# Reading the interface between a nanobody and a DUF1508 protein

The surface in question, on a DUF1508 domain-containing protein from Alphaproteobacteria, spans a helix, the loop leading into it and a nearby strand. It mixes charged side chains with hydrophobic ones, and a nanobody covers it with its CDR2 and CDR3 loops.

Target: MAAMTGVIRVCQEGRFRLYMADGRSELFILSRRAPLEPQDLEELARRKASVTVRCEDAPGRAARLAEDVTAAGTARR

Starting nanobody: QVQLVESGGGSVQAGGSLRLSCAASGSISSNMAFGWFRQAPGKEREGVAALKPRLELAYYADSVKGRFTVSLDNAKNTVYLQMNSLKPEDTALYYCAAVDSRSRSVFKPEGYDYWGQGTQVTVSA

The two are predicted to dock like this:
């Protein structure tokens, strides 16, 4: 299970792109197992919230499967 | 395995404020989502506000945006609904609801497993 932290700037339904501080971006599809809904992705993007995405390292796919998304900034306070 | 107890309801004049509390107890997980619903006589139960603490997200029905604020005190396991600029159409029985992990629609009652008994809010003109 890999983890990536960044900001969601673009999403459509369960598909989203995560922009990381080092300039990379990665395309994800939200897993049906993830404990959140596509509406939550839209709201996180609107707020420009920093999030951590947990995914499988599964080669051969155009997009990574996001198994979880959590707020990243809460632990710093 | 989760119990919810609402409090803070009452009567207030239009323009006034009230804060509802929902004390949660039992097997509360970090994945809990919470909702506030209301039901006026002759109407269906409608979603008012929802909170997904793990995502740090709050949702509001259009009719209450800018007037109502939902929050959580983790130390007390208590969800609050701060209601400002109250209007007579806000008169209703207000319910707290909770679900573990998933809520497919934050404003649909079917998305929640646990419910409180409700607290009455009456707003007079």
């Amino acid at each position: 299970m890999a983890a990536m932290t960044g900001v969601i700037r673009v999403c459509q339904e369960g598909r989203f792109r995560l922009y990381m501080a080092d300039g990379r971006s990665e395309l994800f599809i939200l897993s049906r197992r993830a404990p959140l809904e596509p509406q939550d992705l839209e709201e996180l993007a609107r707020r420009k919230a920093s999030v951590t995405v947990r995914c499988e390292d599964a080669p051969g796919r155009a997009a990574r499967l996001a198994e979880d998304v959590t707020a990243a900034g809460t632990a710093r306070r | 395995q989760v119990q919810l107890v609402e409090s803070g309801g009452g009567s207030v004049q239009a323009g006034g404020s009230l804060r509802l509390s929902c004390a949660a107890s039992g097997s509360i997980s970090s994945n809990m989502a919470f909702g506030w619903f209301r039901q006026a006589p002759g109407k269906e139960r409608e979603g008012v506000a929802a909170l997904k603490p793990r995502l740090e997200l709050a949702y509001y029905a259009d009719s209450v945006k800018g007037r109502f604020t939902v929050s959580l005190d983790n130390a007390k396991n208590t969800v609050y609904l701060q209601m400002n600029s109250l209007k007579p159409e806000d008169t209703a029985l207000y319910y707290c609801a909770a679900v573990d992990s998933r809520s497919r629609s934050v404003f649909k009652p079917e998305g929640y497993d646990y419910w409180g008994q409700g607290t009455q809010v009456t707003v007079s003109a």

All structures and outcomes here are computed predictions, untested by experiment. Numbering runs sequentially along each chain, with no antibody scheme. Every change is to the binder, and each variant is made from and compared with the working design, the best so far.

## Variant 1

Binder L57 rests on target D40, E43, L44 and R47, and binder R104 on target E37. Do L to P at position 57 and R to Q at position 104 strengthen, weaken or preserve binding?

Result: They weaken it greatly, by this estimate. No reliable pose emerges. Proline may distort CDR2 and cover less of the helix.

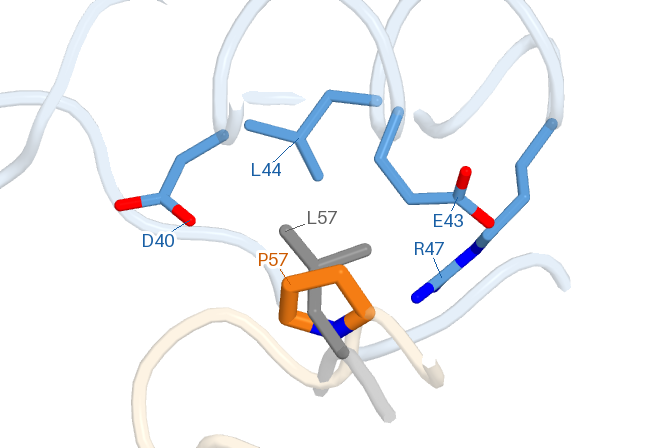
L to P at position 57 beside target D40, E43, L44 and R47, with the old side chain gray, the new orange and the target blue. Here and below, any dashes link polar atoms that lie close in one sampled model; the discussion ignores those that don't recur across predictions.

## Variant 2

Binder L55 lies against target L36 and D40, Y59 hydrogen-bonds to target D40 and touches E43, and R104 meets target E37. Do L to S at position 55, Y to S at position 59 and R to G at position 104 outperform the working design?

Result: No, they are predicted to underperform badly. The binder cannot be placed confidently, perhaps because three smaller residues leave gaps.

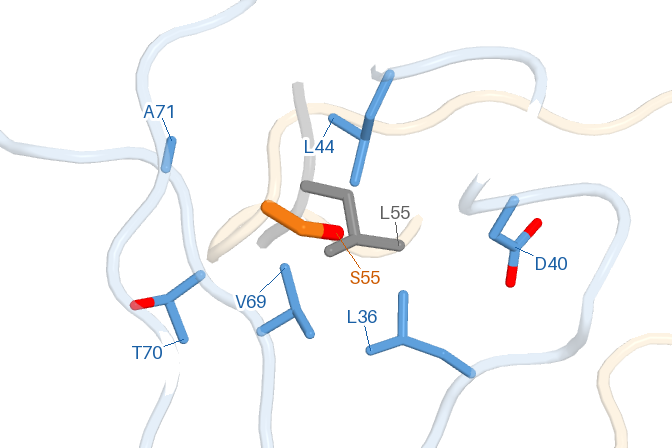
L to S at position 55, near target L36, D40 and V69.

## Variant 3

Binder L55 and L57 both contact target D40, and reach target L36 and L44 respectively. Would you expect L to T at position 55 and L to E at position 57 to destabilise the complex?

Result: Yes, it is likely much less stable. No dependable pose remains. Hydrophobic surface is lost, and glutamate may repel target D40 and E43.

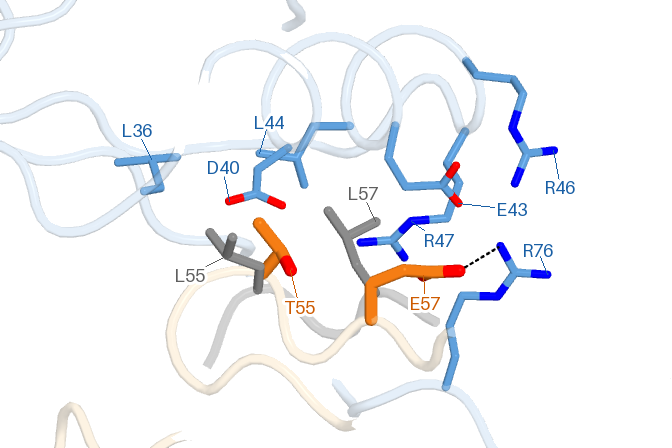
L to T at position 55 and L to E at position 57, near target L36, D40 and E43.

## Variant 4

Binder R54 forms a salt bridge with target D68, touches T70 and bonds backbone to backbone with A71, while the two leucines cover target L36 and the helix. Are R to N at position 54, L to I at position 55 and L to W at position 57 neutral together?

Result: No, they are predicted to be very detrimental. The pose is uncertain. Asparagine cannot form the salt bridge, and tryptophan may crowd the helix.

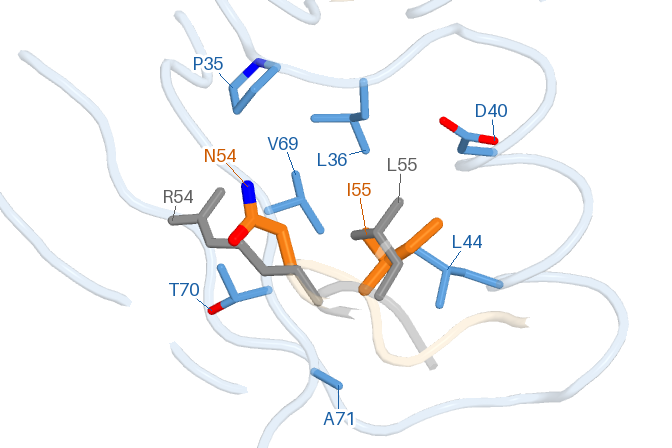
R to N at position 54 and L to I at position 55, near target L36, T70 and A71.

## Variant 5

Binder L55 and Y59 share target D40 as a partner. With L to I at position 55 and Y to E at position 59, is binding predicted to be stronger?

Result: No, it appears far weaker, with no trustworthy pose. Glutamate would face two acidic residues, so isoleucine need not be the cause.

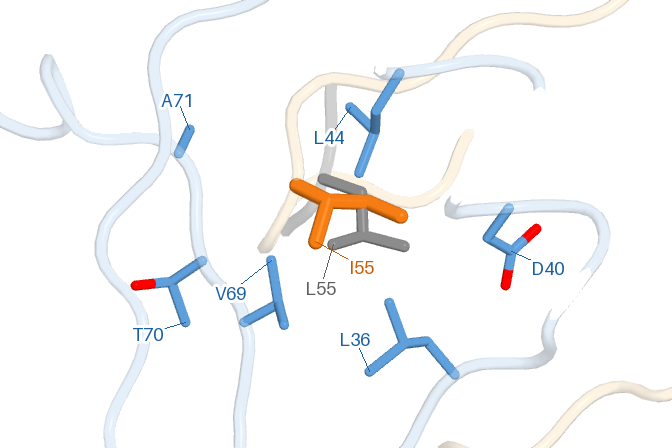
L to I at position 55, near target L36, D40 and V69.

## Variant 6

Binder L55 touches target L36 and D40, and the A58 backbone hydrogen-bonds to target R47. How do L to Y at position 55 and A to T at position 58 affect binding?

Result: They weaken it sharply, by this estimate. The model finds no settled pose. Tyrosine may be too large, or branched threonine may disturb the backbone.

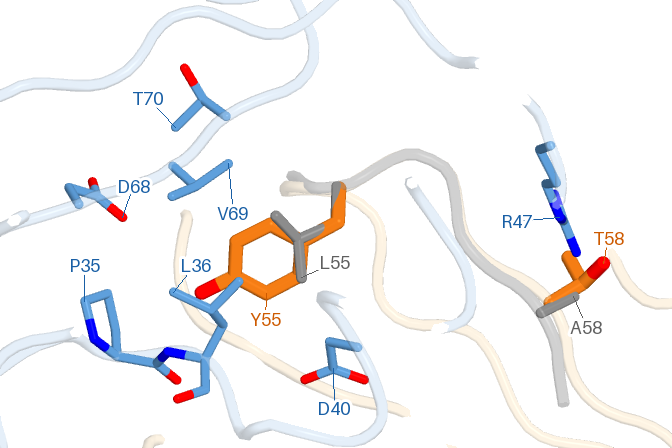
L to Y at position 55 and A to T at position 58, near target L36, D40 and R47.

## Variant 7

Binder K52 forms a salt bridge with target D40, L57 covers the helix, and S103 grazes target E37. Do K to E at position 52, L to H at position 57 and S to R at position 103 outperform the working design?

Result: No, they fall far short in the prediction, leaving placement uncertain. The charge reversal plausibly turns attraction to target D40 into repulsion.

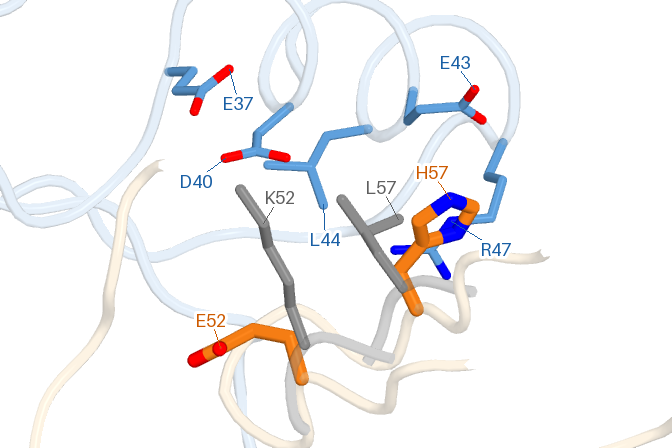
K to E at position 52 and L to H at position 57, near target D40, E43 and L44.

## Variant 8

Binder E56 touches target A71 and hydrogen-bonds to T74 and, through its backbone, R47. Binder L57 covers the helix, and S101 brushes target P35. Would E to L at position 56, L to F at position 57 and S to K at position 101 destabilise the complex?

Result: Yes, probably severely. No convincing pose appears. Leucine has no side-chain hydrogen bond to offer, and a flat ring may fit the helix poorly.

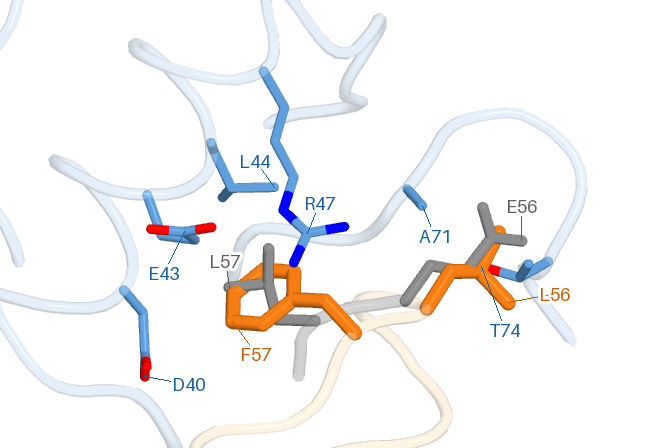
E to L at position 56 and L to F at position 57, near target L44, R47 and T74.

## Variant 9

Binder S103 grazes target E37, and R104 rests against it. Are S to G at position 103 and R to W at position 104 neutral?

Result: No, they are predicted to be detrimental. G103 makes no lasting contact, and W104 only skims target R32, A34, L36 and E37. The extra bulk apparently finds no snug site.

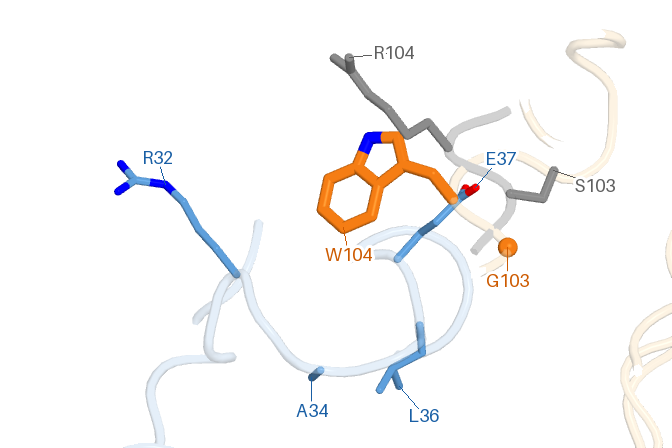
S to G at position 103 and R to W at position 104, near target R32, A34, L36 and E37.

## Variant 10

Binder L57 and Y59 both contact target D40 and E43. Do L to Y at position 57 and Y to R at position 59 strengthen predicted binding?

Result: No, it appears much weaker, without a reliable pose. Arginine suits an acidic patch in principle, but shape may matter more here.

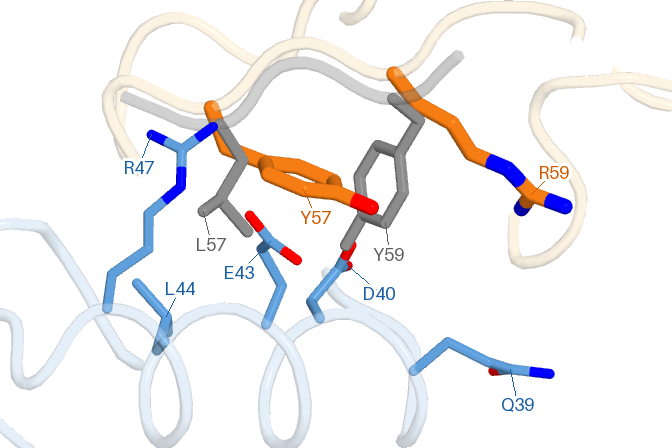
L to Y at position 57 and Y to R at position 59, near target D40, E43 and L44.

## Variant 11

Binder K52 pairs with target D40, and E56 contacts target R47, A71 and T74. What do K to E at position 52 and E to Q at position 56 do to binding?

Result: They weaken it greatly, by this estimate. The pose is unresolved. Glutamine is the milder substitution, so repulsion from target D40 is the likelier cause.

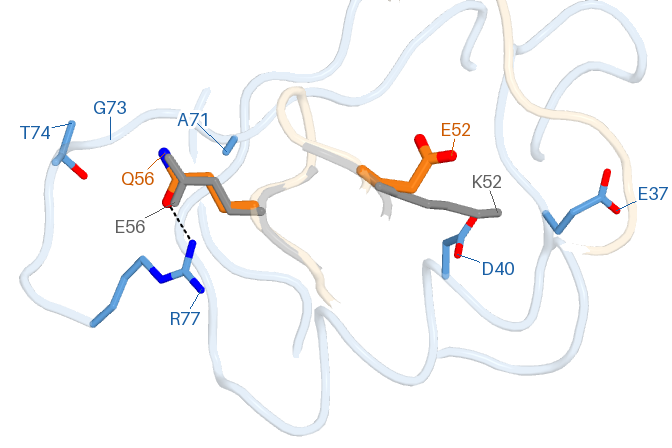
K to E at position 52 and E to Q at position 56, near target D40, A71 and T74.

## Variant 12

Binder M32, in CDR1, has no steady target contact, and V106 brushes target Q39. Do M to L at position 32 and V to P at position 106 outperform the working design?

Result: Yes, in the prediction, and this becomes the working design. L32 stays clear of the target, P106 still brushes target Q39, and binder R54 stops resting on target T70. These contacts do not explain the gain, though proline may stiffen CDR3.

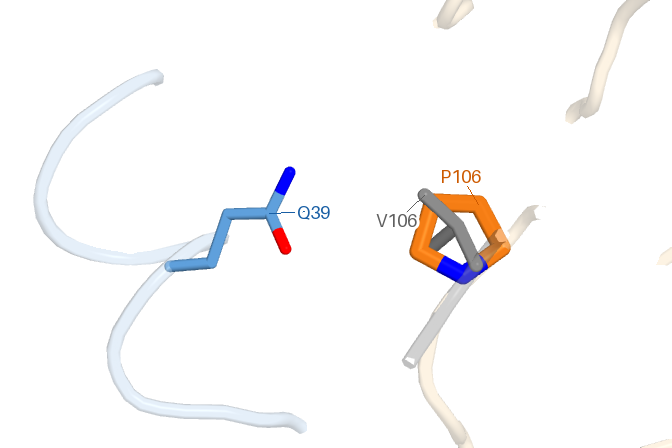
V to P at position 106, beside target Q39.

## Variant 13

Binder R104 now only grazes target E37, and G111 has no steady contact. Would R to S at position 104 and G to N at position 111 destabilise the complex?

Result: Yes, it is likely destabilised. S104 gains a backbone hydrogen bond to target Q39, and N111 stays out of contact. The contacts give no explanation, but losing glycine might strain the loop.

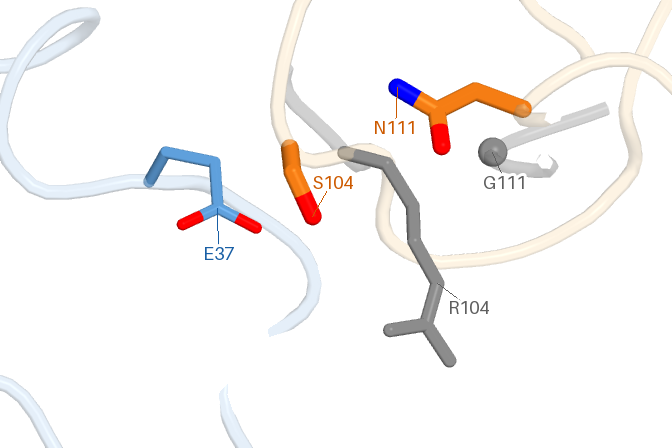
R to S at position 104 and G to N at position 111, with target E37.

## Variant 14

Binder R54 bonds to target D68 and A71, while R104 and P106 lightly touch target E37 and Q39 respectively. Are R to P at position 54, R to Y at position 104 and P to D at position 106 neutral?

Result: No, they are predicted to be highly detrimental, with no credible pose. Proline lacks both a positive charge and a backbone NH, which may loosen the hold on the strand.

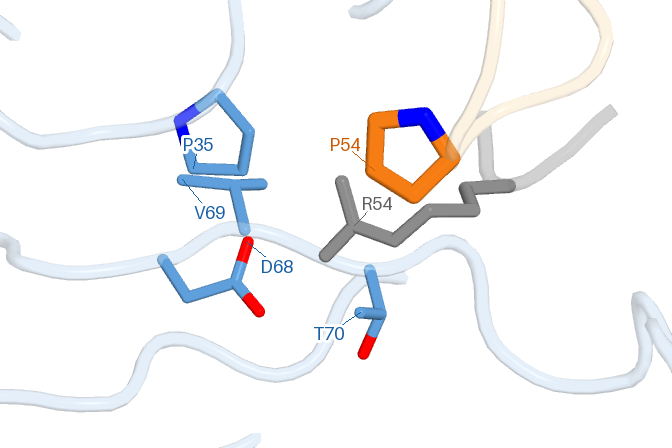
R to P at position 54, near target D68, V69 and T70.

## Variant 15

Binder R54 pairs with target D68, Y59 bonds to target D40, and R102 skims target R32 and P35. Do R to N at position 54, Y to S at position 59 and R to N at position 102 strengthen predicted binding?

Result: No, it appears far weaker, and the pose shifts. N54 keeps only the backbone bond to target A71, S59 loses contact, and N102 brushes target A34 through E37. Binder S30 and L72 now meet target R77, and binder N31 bonds to target R76, apparently without making up for the lost anchors.

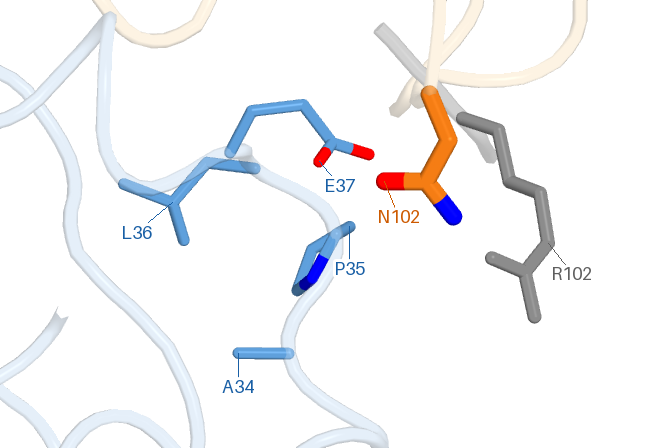
R to N at position 102 near target A34, P35, L36 and E37, with the old binder laid onto the new pose.

## Variant 16

Binder N31 has no steady contact, R102 skims target R32 and P35, and R104 grazes target E37. How do N to V at position 31, R to K at position 102 and R to S at position 104 affect binding?

Result: They strengthen it greatly, by this estimate, and are carried into the working design. V31 and K102 make no steady contact, and S104 grazes target E37. Elsewhere, binder L32 settles on target P35, while R54 regains target T70 and adds a backbone hydrogen bond to T74. The loops may seat better, though no single change can be credited. S104 also appears in variant 13, so its companions seem to matter.

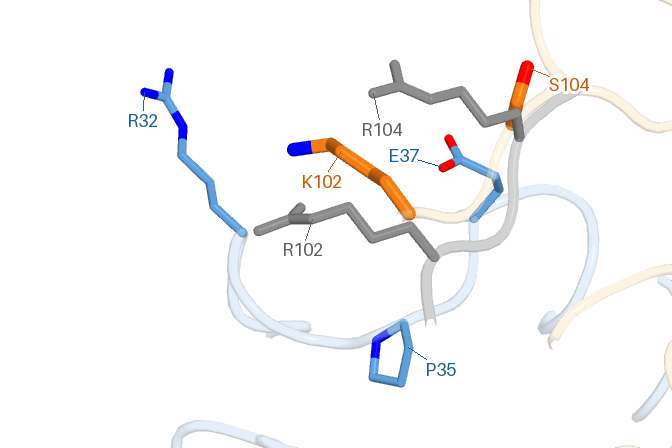
R to K at position 102 and R to S at position 104, near target R32, P35 and E37.

## Variant 17

Binder A58 lightly touches target R47, S104 target E37, and S105 target E37 and Q39. Do A to L at position 58, S to R at position 104 and S to D at position 105 outperform the working design?

Result: No, they are predicted to underperform. L58 loses contact, R104 rests on target E37, and D105 brushes only target Q39. Binder S103 loses its hold on target P35, L36 and E37, including a hydrogen bond, suggesting a displaced CDR3.

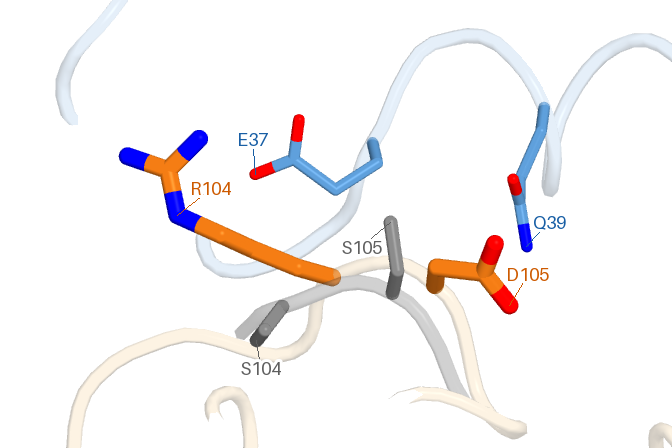
S to R at position 104 and S to D at position 105, near target E37 and Q39.

## What this target wants

Variant 16 is the best overall, predicted to bind far better than the start through a confidently modelled interface. It carries V31, L32, K102, S104 and P106.

Final nanobody: QVQLVESGGGSVQAGGSLRLSCAASGSISSVLAFGWFRQAPGKEREGVAALKPRLELAYYADSVKGRFTVSLDNAKNTVYLQMNSLKPEDTALYYCAAVDSKSSSPFKPEGYDYWGQGTQVTVSA

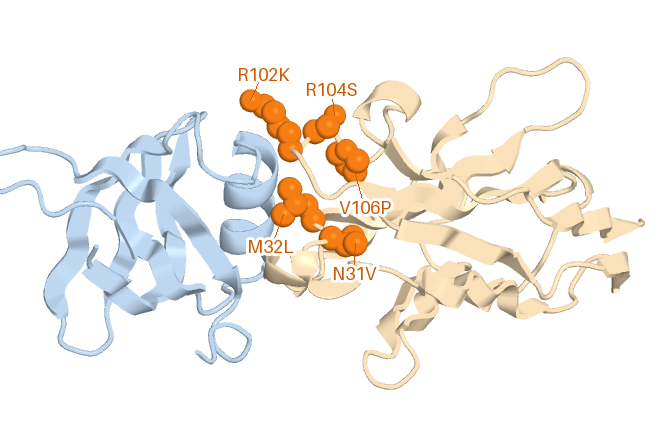
The final complex, target pale blue and binder pale orange, with side chains that differ from the start as orange spheres.

The predictions favor an intact CDR2. That means positive charges at binder positions 52 and 54 for target D40 and D68, leucine at 55 against target L36 and V69, and leucine at 57 across the helix. Binder E56 lies on target A71 and T74, and Y59 donates a hydrogen bond to target D40. Every variant altering this loop fares worse, although changes always come in groups, so individual roles are inferred.

Around that core, the predictions favor binder L32 against target P35, a small polar S103 bonding to target E37, and P106 against target Q39, with K102 and S104 accompanied by V31. They disfavor acidic side chains facing target D40 and E43, aromatic replacements for the CDR2 leucines, and proline at binder positions 54 or 57.